Reshaping a nanobody against a GreA/GreB domain

The target is a Sphingomonadales protein containing a transcription elongation factor GreA/GreB C-terminal domain: MIADAPASLRPAIILADKEADTLLELAIALSDRCPDLCRMLADEVDRAKIVAKSDLPSNVTTIGSIVRFHDEGSGAVRTVEIVYPSQADIALDRVSVMSPIGAGLIGLSEGQSISWPDLQGRYRRLSIQRVTNPSKSDER

The starting binder is a nanobody: DVQLVESGGGLVQPGGSLRLSCAASESILGINAIAWYRQGPGEQRELVAVIYRTGNTKYADSVKGRFTISRDNAKNMVYLLMSNLRPEDTAVYYCNRVLGGPWGQGTQVTVSS

Predicted structure:
């Protein structure tokens, strides 16, 4: 019997409903260029916990988040801003949500990790150390 | 897994209308996006229309203004209402979750005088 991995090994991501739509729209638009990544992201959206925007926890990675994470594959700790594909800029540490790193981190909370493939299809763990959502964190 | 089964195809004259149905084996409330695709003779399958769980819809330019996608969550159905049909709309039509698989048998739509 083959069952889904335990929640601690592959936690469901958390998405606002409009962000779930946006991710699927992006996956459709880019599916010819990166079909495996787009299918994997669409699968993550389909098993996500969908919440209203007002109920989205402040420590969840969304488009626009600044995320510090450990990449077990490279051994590095990086801090990036998750952005739309057209806004990607390596010099400013802006990573497309439709890249392996961006897609792997979206919807995860601080302290969570995920096993996620690199461009060569090799799995490694990405572990979130900090999520900063300036517009939400600064307003009470 | 949700199984999606297409129906409602047929032969219709140019300018006519037809409604395709996509029946789900279980609730579609948790499916974030369901789409209609079509494949004409010798062509690649193309996306025709998408409906998201939020109710938002998107259409291919070739069918915009003529086709309407809708979903009925209570009946676990997705529909494609096709109006002002043209010979170039002749194809096998499929419904599937977005970027999902595998494909069903589809339903043939033939627009001919």
């Amino acid at each position: 019997m083959i069952a889904d991995a335990p929640a601690s090994l592959r936690p469901a991501i958390i998405l606002a409903d409009k962000e779930a739509d946006t991710l699927l729209e992006l996956a459709i638009a880019l599916s010819d260029r990166c079909p495996d990544l787009c299918r994997m992201l669409a699968d993550e959206v389909d098993r996500a916990k969908i919440v209203a925007k007002s109920d989205l926890p402040s420590n969840v990675t969304t488009i626009g988040s600044i995320v510090r994470f450990h990449d077990e594959g490279s051994g590095a700790v990086r801090t990036v801003e998750i952005v739309y594909p057209s806004q990607a800029d390596i010099a400013l540490d802006r990573v497309s949500v439709m890249s392996p790193i961006g897609a792997g981190l979206i919807g995860l909370s601080e302290g969570q990790s995920i096993s996620w493939p690199d461009l060569q299809g090799r799995y490694r763990r990405l572990s979130i150390q900090r999520v900063t959502n300036p517009s939400k964190s600064d307003e009470r | 897994d949700v199984q999606l089964v297409e129906s409602g195809g047929g032969l219709v004259q140019p300018g006519g209308s037809l409604r395709l149905s996509c029946a789900a084996s279980e609730s579609i409330l948790g499916i974030n996006a369901i789409a209609w695709y079509r494949q004409g003779p010798g062509e690649q399958r193309e996306l025709v229309a998408v409906i998201y769980r939020t109710g938002n819809t998107k259409y291919a330019d070739s069918v915009k203004g003529r086709f309407t996608i809708s979903r009925d969550n209570a009946k676990n159905m997705v529909y494609l209402l096709m109006s002002n049909l043209r010979p170039e709309d002749t194809a096998v039509y499929y419904c599937n979750r977005v970027l999902g698989g595998p494909w069903g048998q589809g339903t043939q739509v033939t627009v001919s005088s």

Residues are numbered sequentially along each chain, without an antibody scheme. The site on the target is mostly helical. It offers the acidic Asp17, Asp21, Glu25, Asp43 and Asp46, the nonpolar Leu24, Ala27, Ile28, Cys38 and Ala42, and Ile50 on a strand. All structures and effects here come from computed models and interface scores, with nothing measured by experiment. Each mutant is compared with the best design so far, called the working design.

What does G100L do in the binder's CDR3?

Prediction: Computed binding is about the same, and Gly100 stays. Glycine only grazes the target's Arg39, while leucine lies against Ala42, Asp43 and Asp46. The binder's Arg97 loses its salt bridge to Asp43, however, which may cancel the added packing.

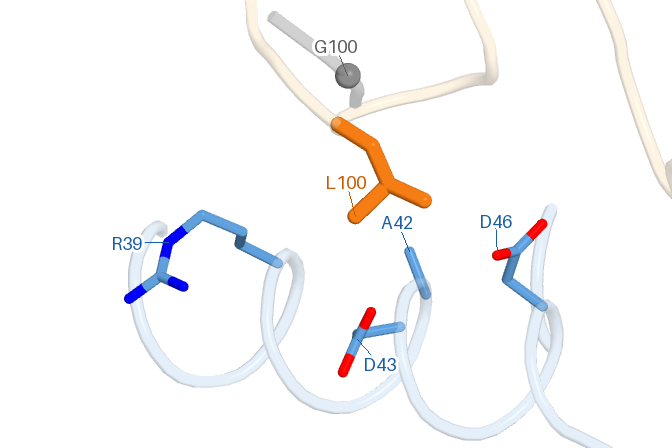
G100L near the target's Arg39, Ala42, Asp43 and Asp46, with the old side chain gray, the new one orange and target residues blue. In every panel, a dashed line is a polar contact in that particular model; the discussion ignores those that don't recur across predictions.

How does T54H in CDR2 fare?

Prediction: The modelled interface deteriorates, so the substitution is dropped. The binder's Thr54 touches the target's Asp17 and Asp21 and hydrogen-bonds to the latter. Histidine keeps only the Asp17 contact, suggesting that its ring cannot stand in for a small hydroxyl-bearing side chain.

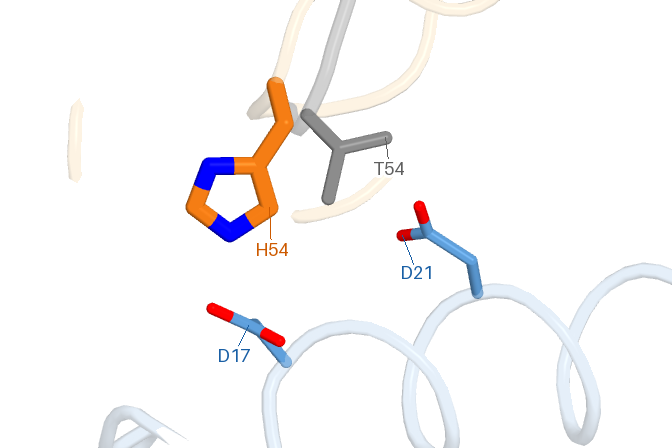
T54H beside the target's Asp17 and Asp21.

What happens when N32I in CDR1 is paired with R97Y in CDR3?

Prediction: The mutant is far inferior by the score and is discarded. The binder's Asn32 hydrogen-bonds to the target's Asp46 and the Val45 backbone, while Arg97 forms salt bridges with Asp43 and Asp46. With both replaced, the model cannot place the nanobody reliably. Lost polar pairing is a plausible cause, but this mutant cannot separate the two substitutions.

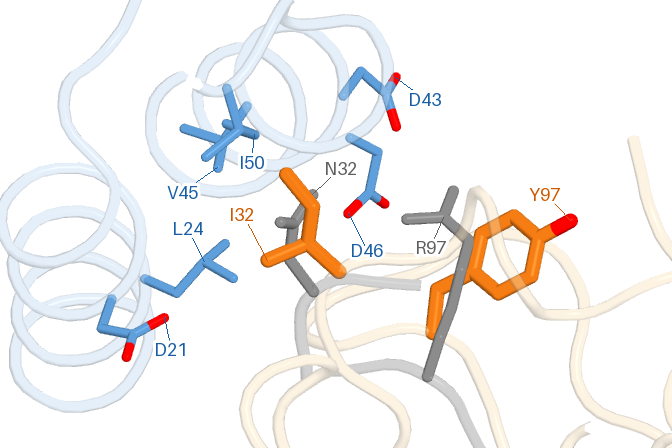
N32I and R97Y, with target residues including Asp43, Val45 and Asp46.

What about R53K in CDR2?

Prediction: Computed binding goes down, and Arg53 stays. The binder's arginine rests against the target's Ile50, which lysine hardly reaches. Both are positive, so the difference probably lies in shape and packing.

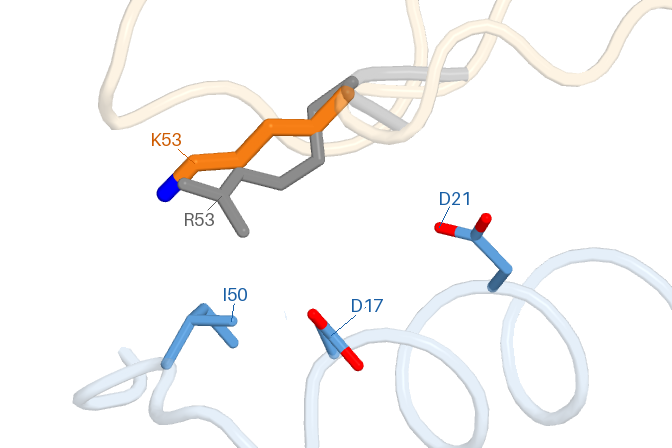
R53K with the target's Asp17, Asp21 and Ile50.

What is the effect of I31H in CDR1?

Prediction: The modelled interface improves, and this mutant becomes the working design. Neither isoleucine nor histidine touches the target steadily. Elsewhere, the binder's Thr54 gains a backbone hydrogen bond to the target's Asp21, Leu99 reaches the target's Ser31, and Asn32 lets go of Val45. The pose may shift a little, but the contacts do not clearly explain the gain.

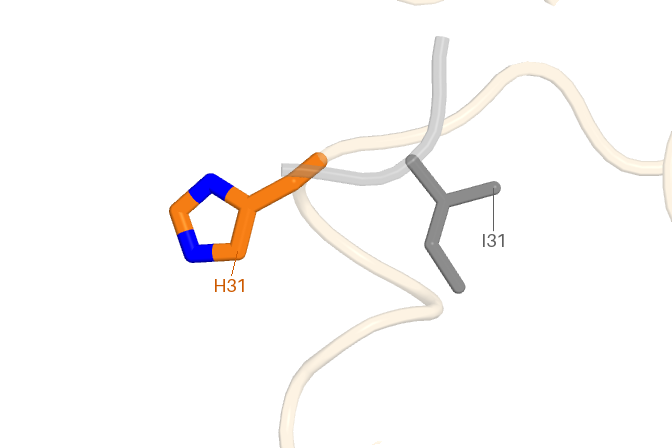
I31H, with the old binder laid onto the new pose and no target residue close enough to draw.

How does the complex respond to Y52N in CDR2?

Prediction: The substitution is predicted to destabilize it severely and is not kept. The binder's Tyr52 lies across the target's Asp21, Leu24 and Glu25. With asparagine, no dependable binding pose emerges, probably because a small amide cannot cover that stretch of helix.

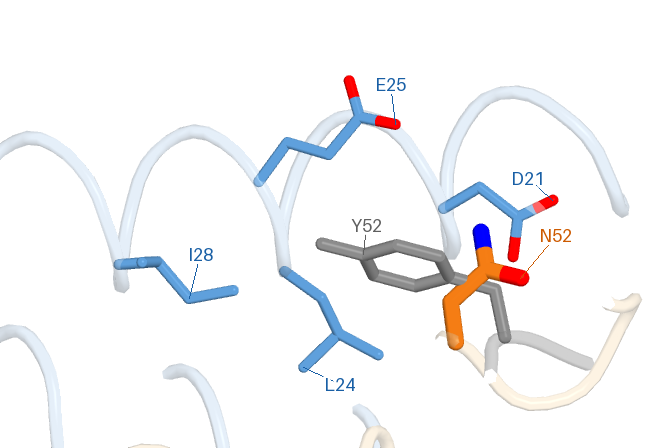
Y52N with the target's Asp21, Leu24, Glu25 and Ile28.

And Y52F at the same position?

Prediction: Predicted affinity is essentially unchanged, and tyrosine stays. Phenylalanine covers the same target residues, Asp21, Leu24 and Glu25. Together with the asparagine result, this suggests that the ring does the work and the hydroxyl adds little.

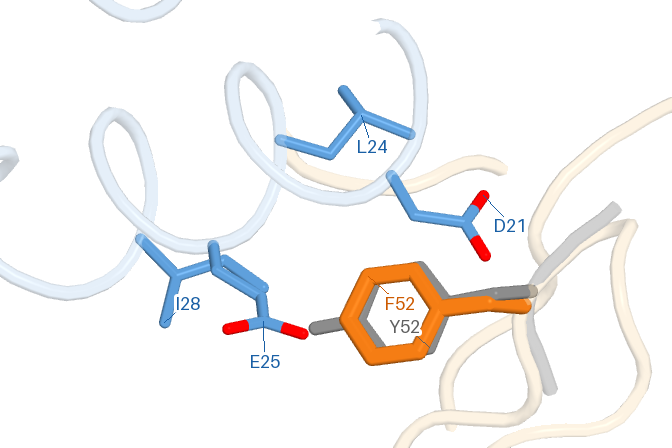
Y52F with the target's Asp21, Leu24, Glu25 and Ile28.

What do N32D in CDR1 and L99S in CDR3 do together?

Prediction: Computed binding goes down sharply, and both are dropped. The binder's Asn32 hydrogen-bonds to the target's Asp46, whereas aspartate puts a like charge beside it. Leu99 nestles among the target's Ala27, Ser31, Cys38, Arg39 and Ala42. Serine keeps only Ala42 of these, touching Asp43 and hydrogen-bonding to Asp46 instead. Repulsion and lost nonpolar packing could each contribute.

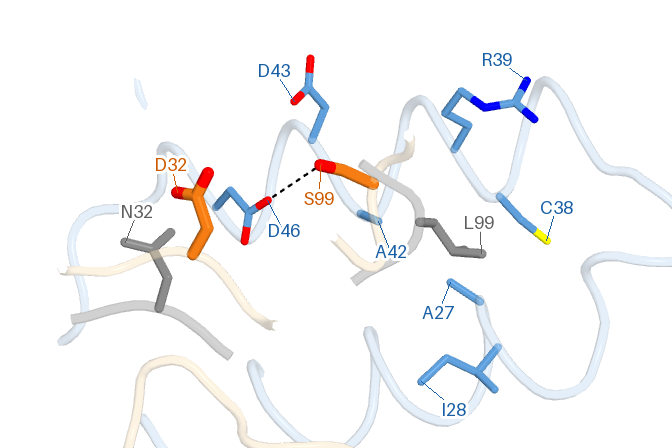
N32D and L99S, with target residues including Ala27, Cys38, Ala42 and Asp46.

Where does R53G in CDR2 lead?

Prediction: Predicted affinity increases, and Gly53 joins His31 in the working design. Glycine gives up arginine's contact with the target's Ile50 but retains the backbone hydrogen bond to Asp21. The binder's His31 now meets Ile50, and Thr54 reaches the target's Lys18. Removing the long side chain may let these loops settle closer.

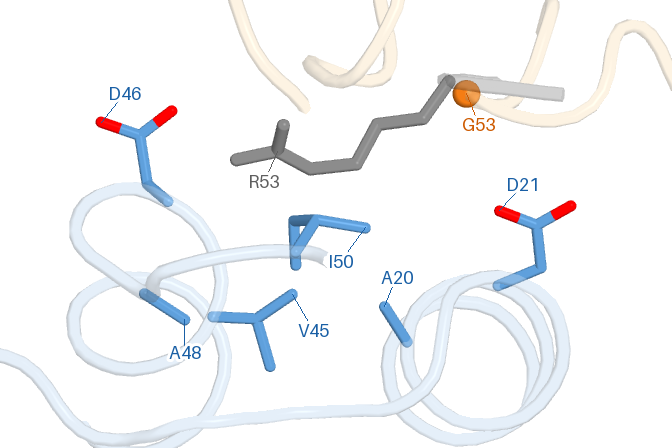
R53G, with target residues including Ala20, Asp21 and Ile50.

What comes of combining N32I in CDR1 with N56R in CDR2?

Prediction: The mutant is superior by the score, and both substitutions are carried forward. Ile32 loses asparagine's hydrogen bonds to the target's Asp46 and only brushes it. Asn56 scarcely meets the target's Asp21 and Glu25, but Arg56 forms a salt bridge with Glu25, and the binder's Arg97 regains its bridge to Asp43. Charge pairing is an appealing explanation, though neither substitution is tested alone. Since Ile32 is tolerated here, R97Y becomes the likelier cause of the earlier loss of pose.

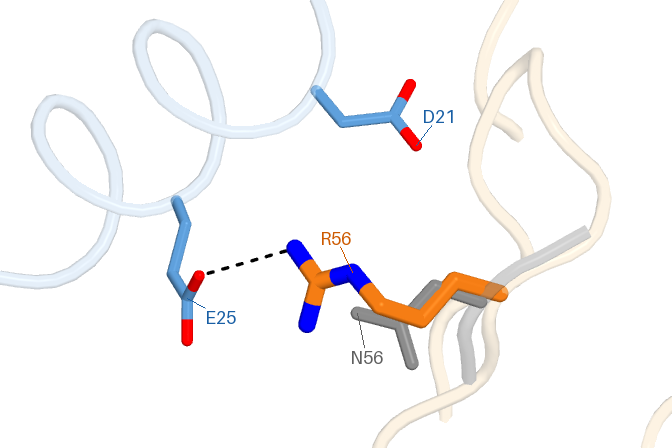
N56R beside the target's Asp21 and Glu25.

What does R97N do in CDR3?

Prediction: The modelled interface deteriorates greatly, so Arg97 stays. Its salt bridges to the target's Asp43 and Asp46 give way to a hydrogen bond with Asp46. These neighboring acids seem to need a long, positive partner, which neither asparagine nor tyrosine supplies.

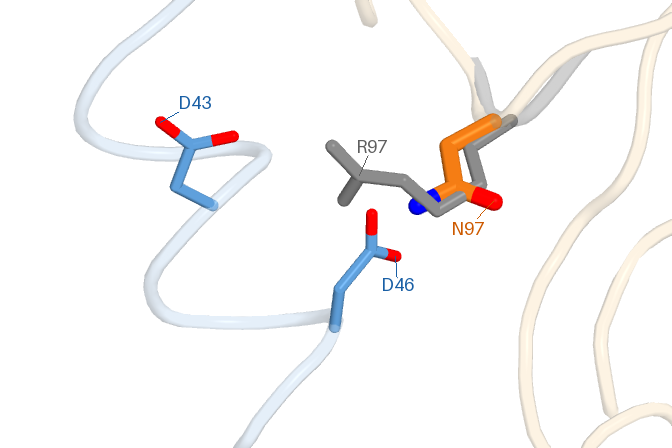
R97N facing the target's Asp43 and Asp46.

How does V98M, next along CDR3, compare?

Prediction: Predicted affinity decreases steeply, and the binder keeps Val98. Valine and methionine both touch the target's Leu24 and Ile28, so the contacts do not explain the drop. A compact, branched side chain may fit better than a long, flexible one.

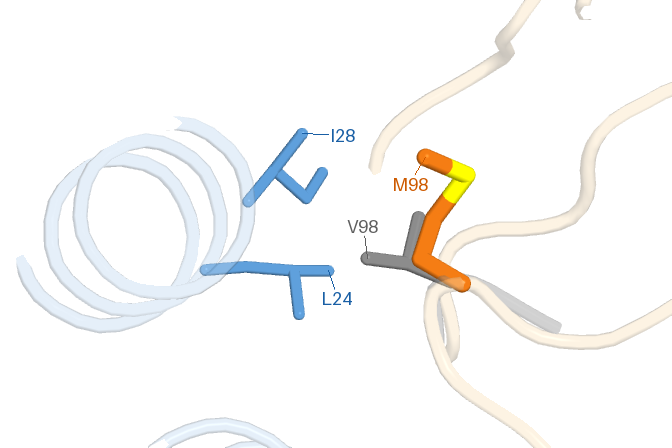
V98M against the target's Leu24 and Ile28.

What changes with H31K in CDR1?

Prediction: The mutant is about level by the score, and His31 remains. Histidine leans on the target's Ile50, while lysine finds no lasting partner. That particular contact appears dispensable.

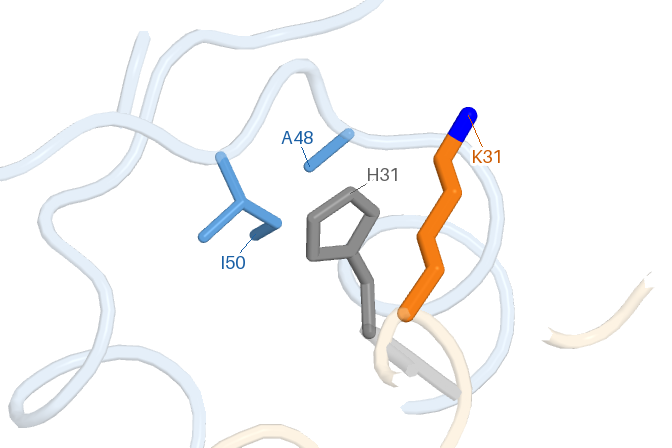
H31K near the target's Ala48 and Ile50.

What is the outcome of T54K in CDR2?

Prediction: Computed binding goes down a long way, and Thr54 stays. Threonine touches the target's Asp17, Lys18 and Asp21, hydrogen-bonding to Asp21, while lysine holds only Asp17. The binder's Gly53 also loses its backbone bond to Asp21, though Arg56 gains a salt bridge there. As with histidine, a larger residue seems to disrupt a close fit, even with acids nearby.

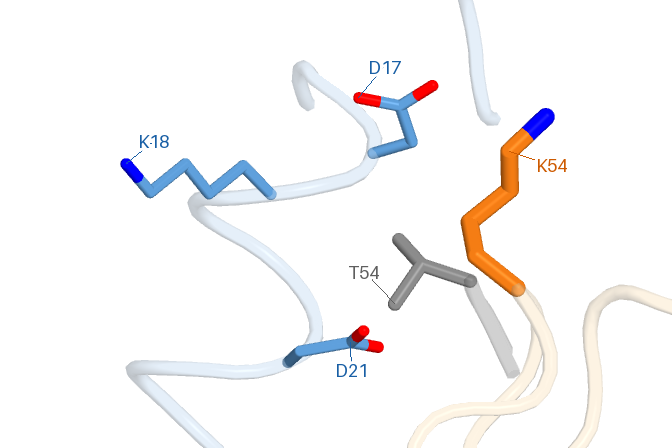
T54K with the target's Asp17, Lys18 and Asp21.

How does G53H in CDR2 perform?

Prediction: The modelled interface holds steady, and Gly53 is retained. Histidine keeps the backbone bond to the target's Asp21, adds a side-chain bond to it, and touches Ala20 and Ile50. The binder's Arg97 sits closer to the target's Asp46, but His31 loses Ile50. The position evidently has room for a ring, yet more contacts bring no net gain.

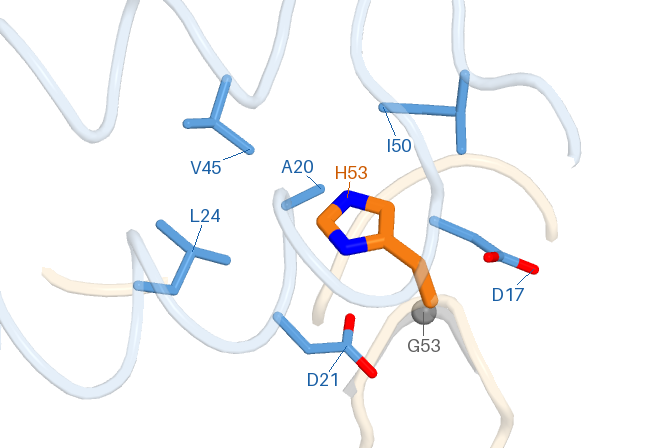
G53H, with target residues including Ala20, Asp21 and Ile50.

What does I32L do in CDR1?

Prediction: Computed binding hardly moves, and Ile32 stays. Leucine rests against the target's Asp46, which isoleucine only skims. A nonpolar side chain probably gains little from touching a charged one.

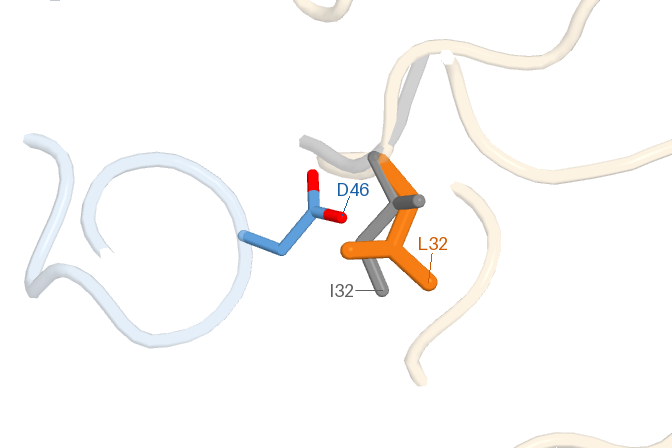
I32L beside the target's Asp46.

The best design overall carries I31H, N32I, R53G and N56R. It is far superior to the start by the score, and its interface is modelled with confidence: DVQLVESGGGLVQPGGSLRLSCAASESILGHIAIAWYRQGPGEQRELVAVIYGTGRTKYADSVKGRFTISRDNAKNMVYLLMSNLRPEDTAVYYCNRVLGGPWGQGTQVTVSS

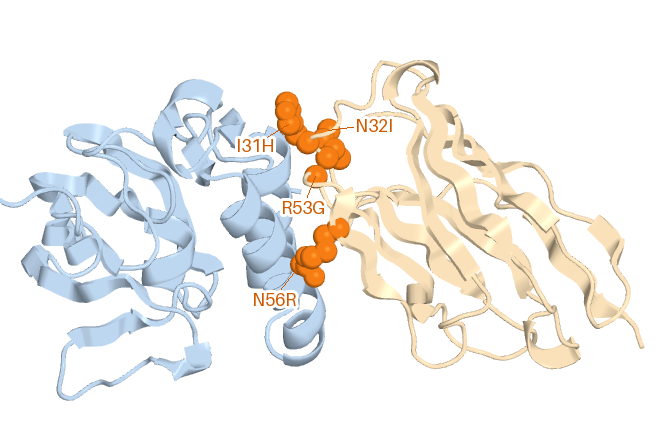
The whole final complex, with the target pale blue, the binder pale orange and side chains that differ from the start as orange spheres.

For this target, the predictions favor positive charges placed at particular acids. The binder's Arg97 pairs with the target's Asp43 and Asp46, while Arg56 and Lys58 pair with Glu25. Near the target's Asp21, they favor an aromatic ring at binder position 52, either tyrosine or phenylalanine, a small hydrogen-bonding threonine at 54, and glycine or histidine at 53.

The nonpolar patch is best served in these models by the binder's compact Val98 against the target's Leu24 and Ile28, with framework Leu47 also touching Ile28, and by Leu99 against Ala27, Cys38 and Ala42. Binder positions 31, 32 and 100 allow more latitude, accepting histidine or lysine, isoleucine or leucine, and glycine or leucine, respectively.

The predictions argue against removing the binder's charge at 97 or its ring at 52, against long basic residues at 53, and against enlarging 54 or 98. An acid at 32 and a small polar residue at 99 also look unfavorable, although they are tested only together.